The target is a formyltransferase family protein from Actinomycetes, possibly a single domain of it: MRIVFLGYGEIGATVLGPLAERHEVTMVVTHEPAYAGLREQHVVTLAEKLGLPFRFARRADEPQVLPVLREAAPEVLVSANWRTRLPESVLNIPTRYPVNVHDALLPAYAGFGSVNWSIRNGESRIGR

The starting binder is a nanobody of 112 residues: EVQLVESGGGLVQAGGSLRLSCVASGITISTNSMAWYRQPPGNERDWVATIQRKFTSYADSVKGRFTVSRDNAKNTLYLQMNSLEPEDTATYYCWDYRDQIWGQGTLVTVSS

Predicted starting complex, target first:
Amino acid sequence: MRIVFLGYGEIGATVLGPLAERHEVTMVVTHEPAYAGLREQHVVTLAEKLGLPFRFARRADEPQVLPVLREAAPEVLVSANWRTRLPESVLNIPTRYPVNVHDALLPAYAGFGSVNWSIRNGESRIGR
Amino acid sequence: EVQLVESGGGLVQAGGSLRLSCVASGITISTNSMAWYRQPPGNERDWVATIQRKFTSYADSVKGRFTVSRDNAKNTLYLQMNSLEPEDTATYYCWDYRDQIWGQGTLVTVSS
């Protein structure tokens, strides 16, 4: 499947790795690496290592990013540890559905998901 | 203290070219995502171009005519504007995404 990935930090990279092994990740969006500490570079570092295209944004609907997400033509949009609100204009981009991966892949954290979506790669739908 | 100072604006005839500069202080421009915006008279600021690491992106209205670049040694962001049209008349601002800082602006006027 064609996937657009929005994520940040170590948690984001932990999700991105397996996704890129099983699917075509057509675009990665992450936050600027410099303001949140040393660990904010995990996603961009992995994207560079894997040769994936990427962009930086604070919000995913910024004018330099939104057209790129649409042009990537994703079937699924996956978010993991994305630090800003995802507006409907972004959530409506995938032809199938958006998915937020929260806590389902995090053995180190017990946390809260505000919205959970199914992951297409054969995992059960993670409801909320 | 972060400061961005634009220069290079002026009066130019349609079809002409200008290069705008944005000199940064208090930050290292090479590591930040940077952009150009413009504000036409009586209108809101519109996005023009962005540079992030080695990637660039442009508003549809300027693709093929404008080029954003930077010189890391001079800590300076550039906007090369070719084939200028009267609709390009605006005050041009540079923008630092990380620190969310605007420059003071430089006026570009394109006459027909």

The site spans the target's Phe54, Arg55 and Phe56 on a strand, Glu48 in a helix, and loop residues including Glu32, Pro33, Ala34, Pro63 and Gln64. Numbering runs sequentially along each chain, without an antibody scheme. All structures and binding effects described here are computed, not measured. Each design is compared with its parent, the best sequence so far, and every replacement is in the binder.

## Design 1

What happens with Arg53Phe and Phe55Met in CDR2? Binder Arg53 forms a salt bridge with target Glu48 and rests against target Phe54 and Phe56, while binder Phe55 lies on target Phe54 and Arg55.

The design comes out far behind in the prediction, with no reliable placement on the target. Phenylalanine cannot form the salt bridge, a plausible cost, though either replacement could be responsible.

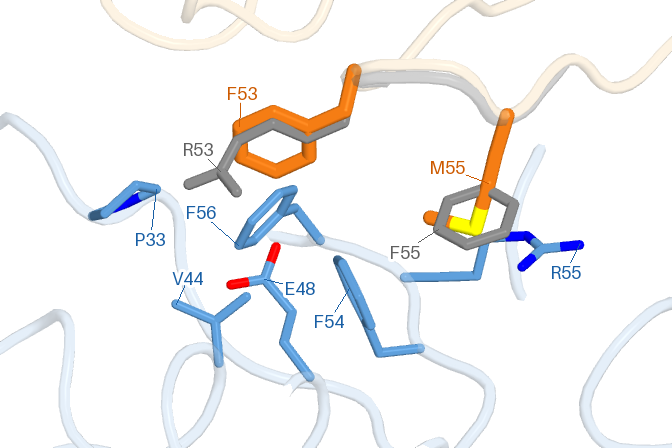
Arg53Phe and Phe55Met overlaid on the parent's pose near target Glu48, Phe54, Arg55 and Phe56, with old side chains gray, new ones orange and target residues blue. The close-ups each come from a single predicted structure, whose polar contacts are dashed; the description keeps to bonds found in a majority of the models.

## Design 2

How does Phe55Met fare alongside Tyr97Pro? Binder Phe55 contacts target Phe54 and Arg55, and Tyr97, in CDR3, leans on target Gln64 and hydrogen-bonds to it.

The prediction puts this pair far behind, and its binding position is uncertain. Proline removes the ring and hydroxyl and may distort the loop, but methionine could contribute too.

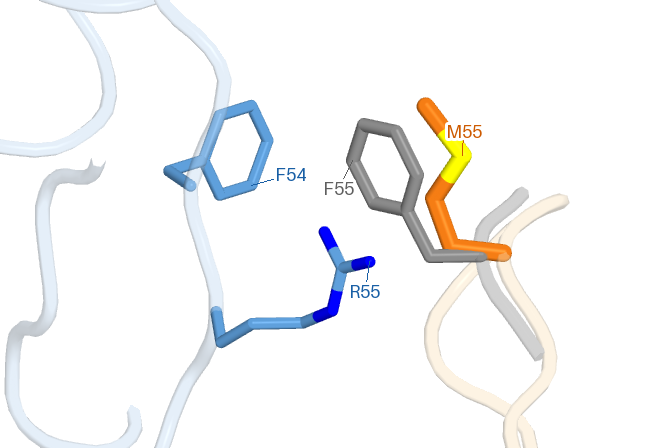
Phe55Met overlaid on the parent's pose beside target Phe54 and Arg55.

## Design 3

What follows from Asn32Arg and Gln100Ala? Binder Asn32, in CDR1, has no lasting target contact, and Gln100, in CDR3, only grazes target Arg58.

This design falls behind in the prediction and cannot be placed with confidence. Such sparse original contacts do not explain the loss.

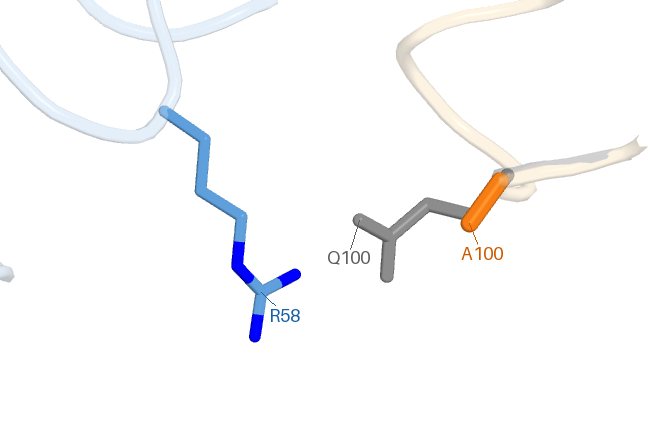
Gln100Ala overlaid on the parent's pose near target Arg58.

## Design 4

Do Tyr97Phe and Arg98Trp suit CDR3? Binder Tyr97 touches and hydrogen-bonds to target Gln64, while Arg98 sits against target Ala34.

They come out far behind in the prediction, with no dependable pose. Losing the tyrosine hydroxyl may matter, as may trading a flexible, charged side chain for a bulky ring near target Glu32.

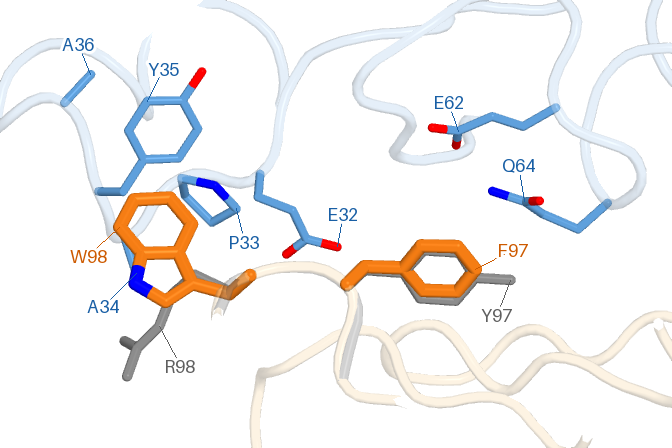
Tyr97Phe and Arg98Trp overlaid on the parent's pose near target Glu32, Ala34 and Gln64.

## Design 5

What do Thr31Tyr and Ser57Asp do together? Binder Thr31, in CDR1, brushes target Glu32, and Ser57, in CDR2, brushes target Gln64.

The pair comes out ahead in the prediction and becomes the parent. Tyr31 makes no consistent contact, whereas Asp57 lies against target Arg55 and forms a salt bridge with it. That pairing of opposite charges is a likely reason, although neither replacement is tested alone.

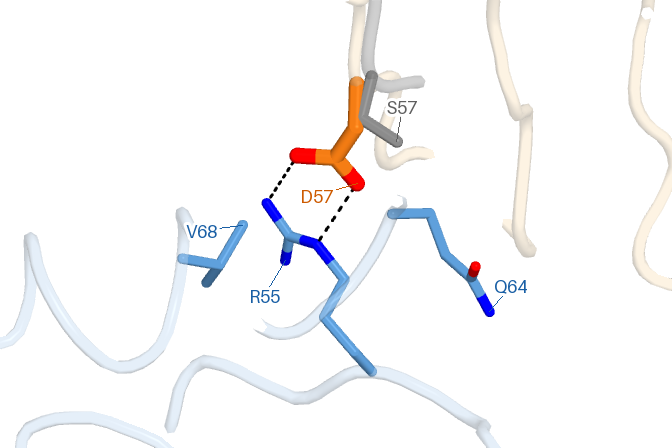
Ser57Asp with target Arg55, Gln64 and Val68.

## Design 6

What is the effect of Arg53Gln alone? Binder Arg53 pairs with target Glu48 and lies along target Phe54 and Phe56.

In the prediction it lands far behind, without a trustworthy pose. Glutamine is polar but shorter and neutral, which suggests that this spot needs arginine's reach and positive charge.

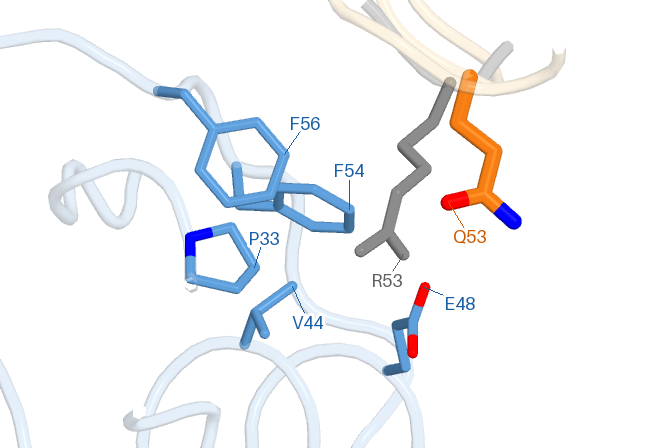
Arg53Gln overlaid on the parent's pose near target Glu48, Phe54 and Phe56.

## Design 7

How do Tyr31Thr, which restores the starting residue, and Asn32His compare with the parent? Neither binder Tyr31 nor Asn32 touches the target consistently.

The design comes out far behind in the prediction. The binder adopts a different pose, with both new residues just brushing target Glu48. This part of CDR1 may influence orientation indirectly, since Asp57 is still present and does not preserve the pose.

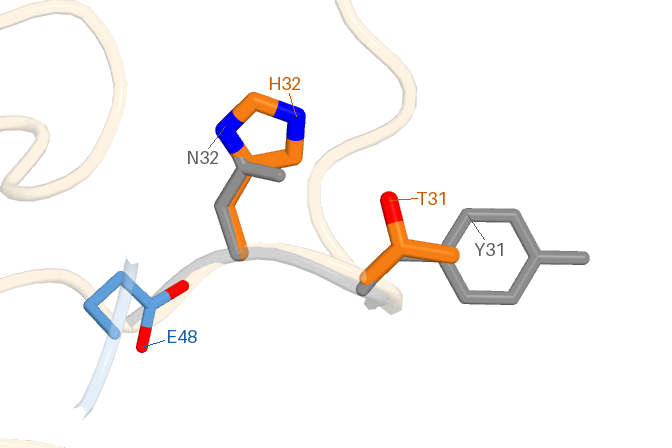
Tyr31Thr and Asn32His near target Glu48, with the parent overlaid on this design's pose.

## Design 8

Where do Arg53Ile and Asp57Ser leave the binder? Its Arg53 bridges to target Glu48 and contacts target Phe54 and Phe56, while its Asp57 rests on and pairs with target Arg55.

They leave it far behind in the prediction, its placement unresolved. Neither new side chain is charged, so the loss of both salt bridges is a probable cause.

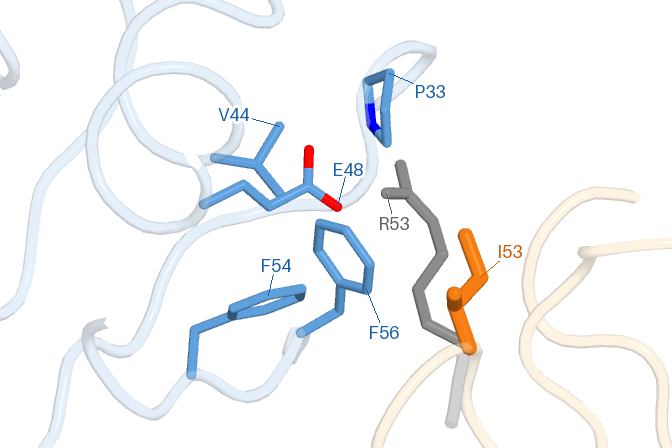
Arg53Ile overlaid on the parent's pose near target Glu48, Phe54 and Phe56.

## Design 9

What about Asp57Gln with Tyr97Thr? Binder Asp57 makes its salt bridge with target Arg55, and Tyr97 lies against target Gln64.

The prediction places the design far behind and gives no firm pose. Glutamine lacks the negative charge and threonine lacks the broad ring, so either could weaken the modelled interface.

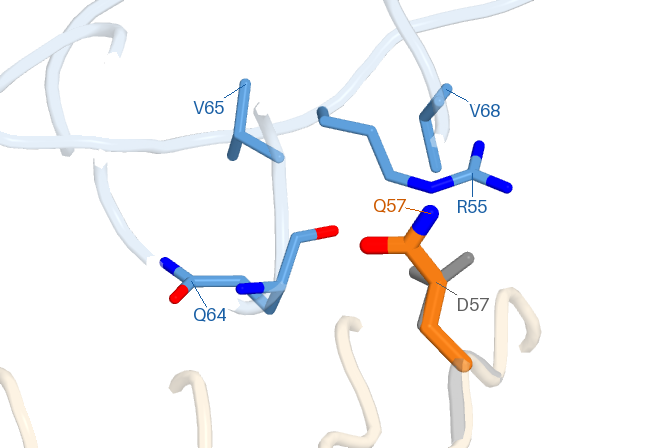
Asp57Gln overlaid on the parent's pose near target Arg55 and Gln64.

## Design 10

How does Phe55Arg fare on its own? Binder Phe55 rests on target Phe54 and Arg55.

It comes out far behind in the prediction, and no convincing pose emerges. A positive charge here would sit beside target Arg55, so repulsion is a reasonable inference.

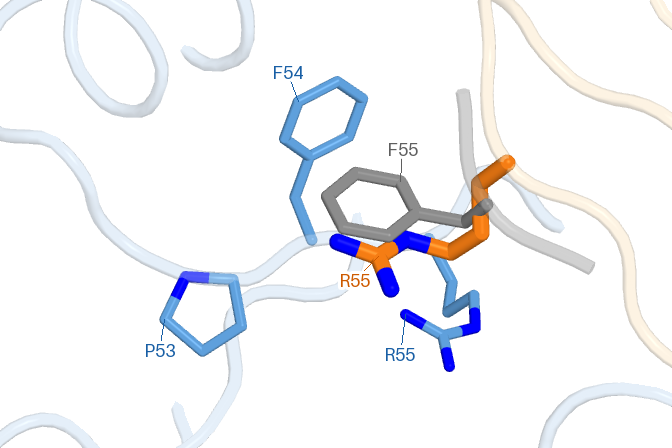
Phe55Arg with target Pro53, Phe54 and Arg55.

## Design 11

What does Phe55Val do at the same position, where the binder's ring meets target Phe54 and Arg55?

Valine comes out ahead in the prediction and is carried forward. It keeps the contact with target Arg55 but loses the one with target Phe54. The contacts alone do not explain the gain; a compact nonpolar side chain may simply fit the strand more easily.

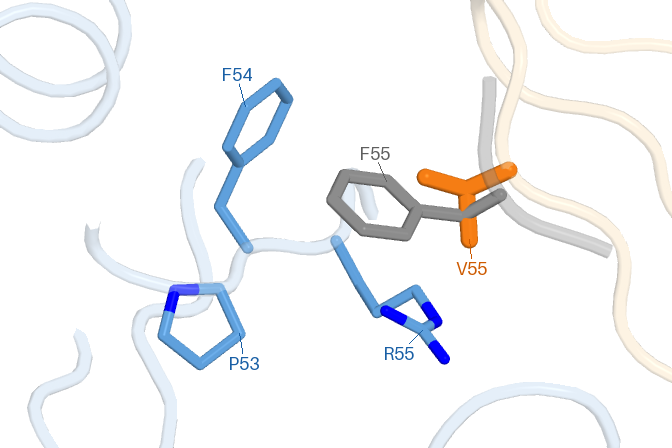
Phe55Val with target Pro53, Phe54 and Arg55.

## Design 12

What results from Asp57Gly and Tyr97Phe? Binder Asp57 pairs with target Arg55, while Tyr97 contacts and hydrogen-bonds to target Gln64.

The result is far behind in the prediction, with the binder's position in doubt. Glycine gives up the charge and phenylalanine the hydroxyl, and either missing polar interaction could account for it.

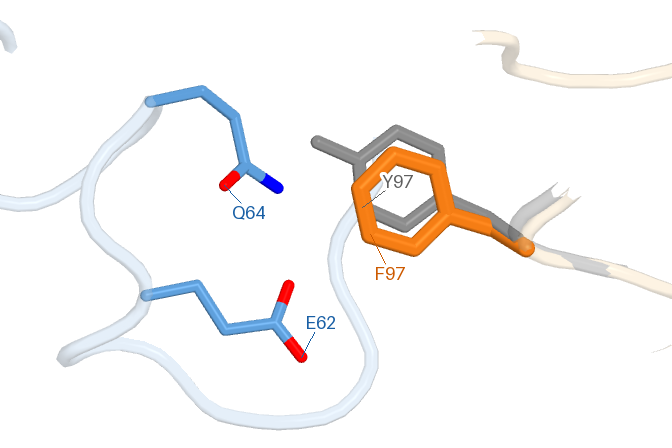
Tyr97Phe overlaid on the parent's pose near target Glu62 and Gln64.

## Design 13

How do Val55Ile and Tyr97Asn perform? Binder Val55 touches target Arg55, and Tyr97 lies on target Gln64 with a hydrogen bond.

The pair comes out behind in the prediction. Ile55 contacts both target Phe54 and Arg55, while Asn97 only skims target Glu62 and Gln64. Asparagine may be too short to stand in for tyrosine, though isoleucine's extra bulk could also count.

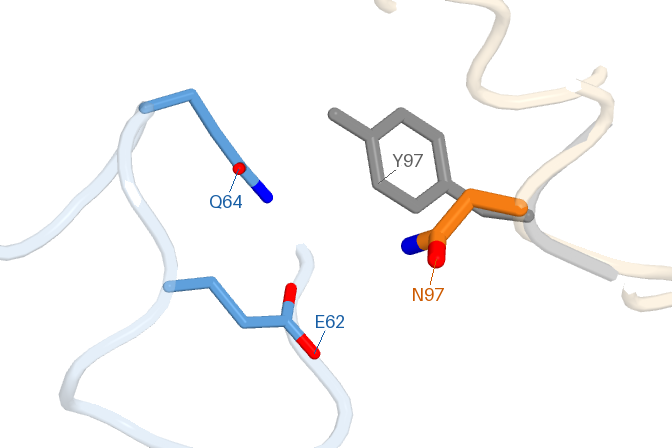
Tyr97Asn with target Glu62 and Gln64.

## Design 14

What happens with Ser33Asp and Tyr97Trp? Binder Ser33, in CDR1, hydrogen-bonds to target Glu32, and Tyr97 touches and hydrogen-bonds to target Gln64.

Far behind is where the prediction puts them, with no settled pose. Aspartate would face the like charge of target Glu32, and tryptophan may be too large for the tyrosine's place.

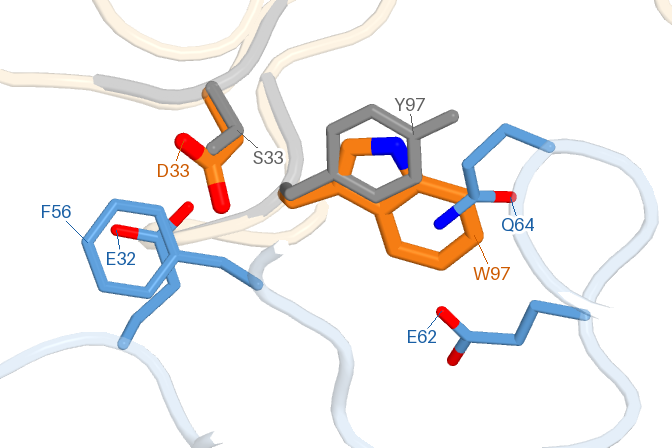
Ser33Asp and Tyr97Trp overlaid on the parent's pose near target Glu32 and Gln64.

## Design 15

What comes of Met34Leu in CDR1 and Asp99Asn in CDR3? Neither original binder residue keeps up a contact with the target.

This design comes out ahead in the prediction and becomes the parent. The new residues make no regular contact either, but binder Arg98 now lies against target Glu32. Removing the neighboring negative charge may free that arginine, or leucine may subtly reposition the loops.

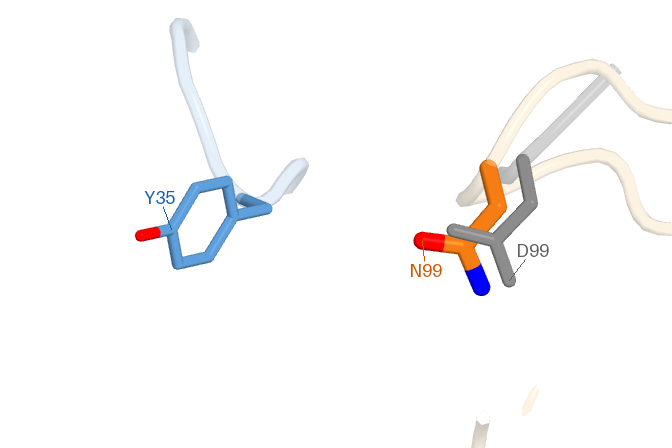
Asp99Asn with target Tyr35.

## Design 16

How do Asn32Phe and Ser33Glu fare? Binder Asn32 lightly touches target Glu32, and Ser33 makes hydrogen bonds to it, one involving the backbone.

They come out far behind in the prediction, lacking a reliable pose. As with aspartate earlier, an acid at position 33 may repel target Glu32, though the added ring could also crowd the loop.

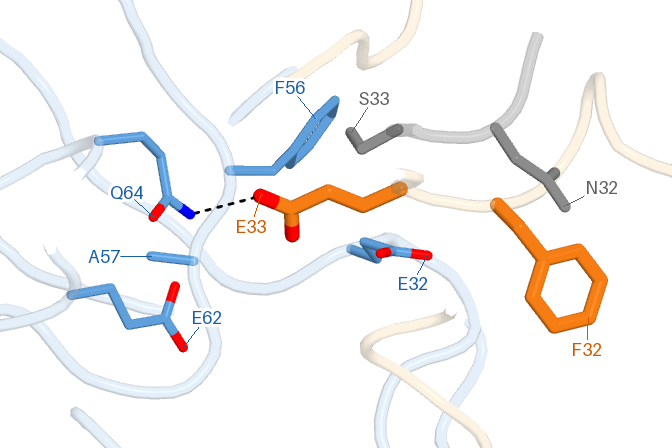
Asn32Phe and Ser33Glu with target Glu32 and Phe56.

## Design 17

What do Arg53Asn and Tyr97Trp bring? Binder Arg53 bridges to target Glu48 and rests on target Phe54 and Phe56, while Tyr97 lies against target Gln64.

The prediction leaves the design far behind and its placement unclear. Asparagine, like glutamine, lacks arginine's charge and length, which may be enough regardless of the tryptophan.

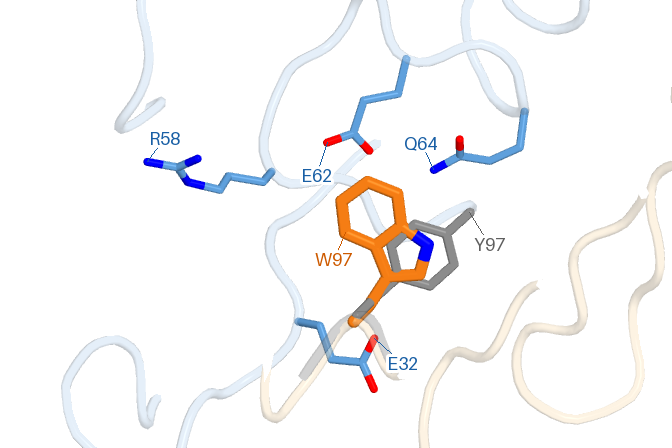
Tyr97Trp overlaid on the parent's pose near target Glu62 and Gln64.

## The overall best

Design 15 is the best, carrying Thr31Tyr, Met34Leu, Phe55Val, Ser57Asp and Asp99Asn. It comes out far ahead of the start in the prediction, although its modelled interface is only moderately certain.

Its sequence is: EVQLVESGGGLVQAGGSLRLSCVASGITISYNSLAWYRQPPGNERDWVATIQRKVTDYADSVKGRFTVSRDNAKNTLYLQMNSLEPEDTATYYCWDYRNQIWGQGTLVTVSS

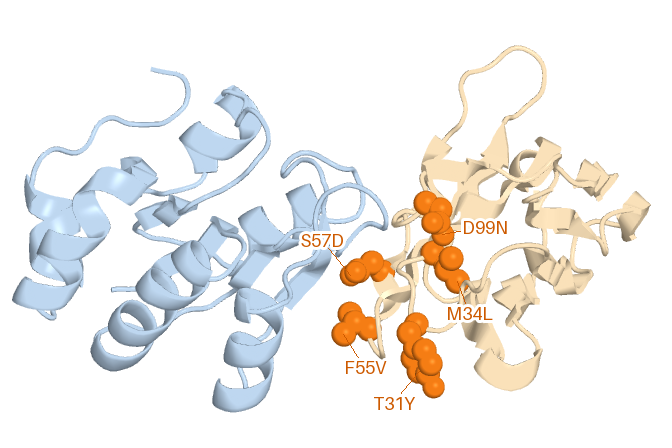
The whole final complex, with the target pale blue, the binder pale orange and side chains that differ from the start as orange spheres.

## What this target wants

The predictions favor complementary charges along the target's strand: binder Arg53 reaching target Glu48 across Phe54 and Phe56, and binder Asp57 pairing with target Arg55. Between them, position 55 does best with a small nonpolar valine. Binder Gln52, never varied, hydrogen-bonds to the backbone of target Phe56.

At the target's loops, the favored design offers Ser33 and Arg98 to target Glu32, giving it hydrogen bonds and a salt bridge. Binder Arg98 also touches target Ala34 and hydrogen-bonds to the backbone of target Pro33. Binder Tyr97 lies against target Gln64, as do the unvaried Trp47 and Thr50.

The clearest things to avoid, by prediction, are losing Arg53 and placing arginine at binder position 55. Designs that put an acid at 33 or replace Asn32, Asp57 or Tyr97 also fall behind, but each carries a second replacement, so those lessons are less certain.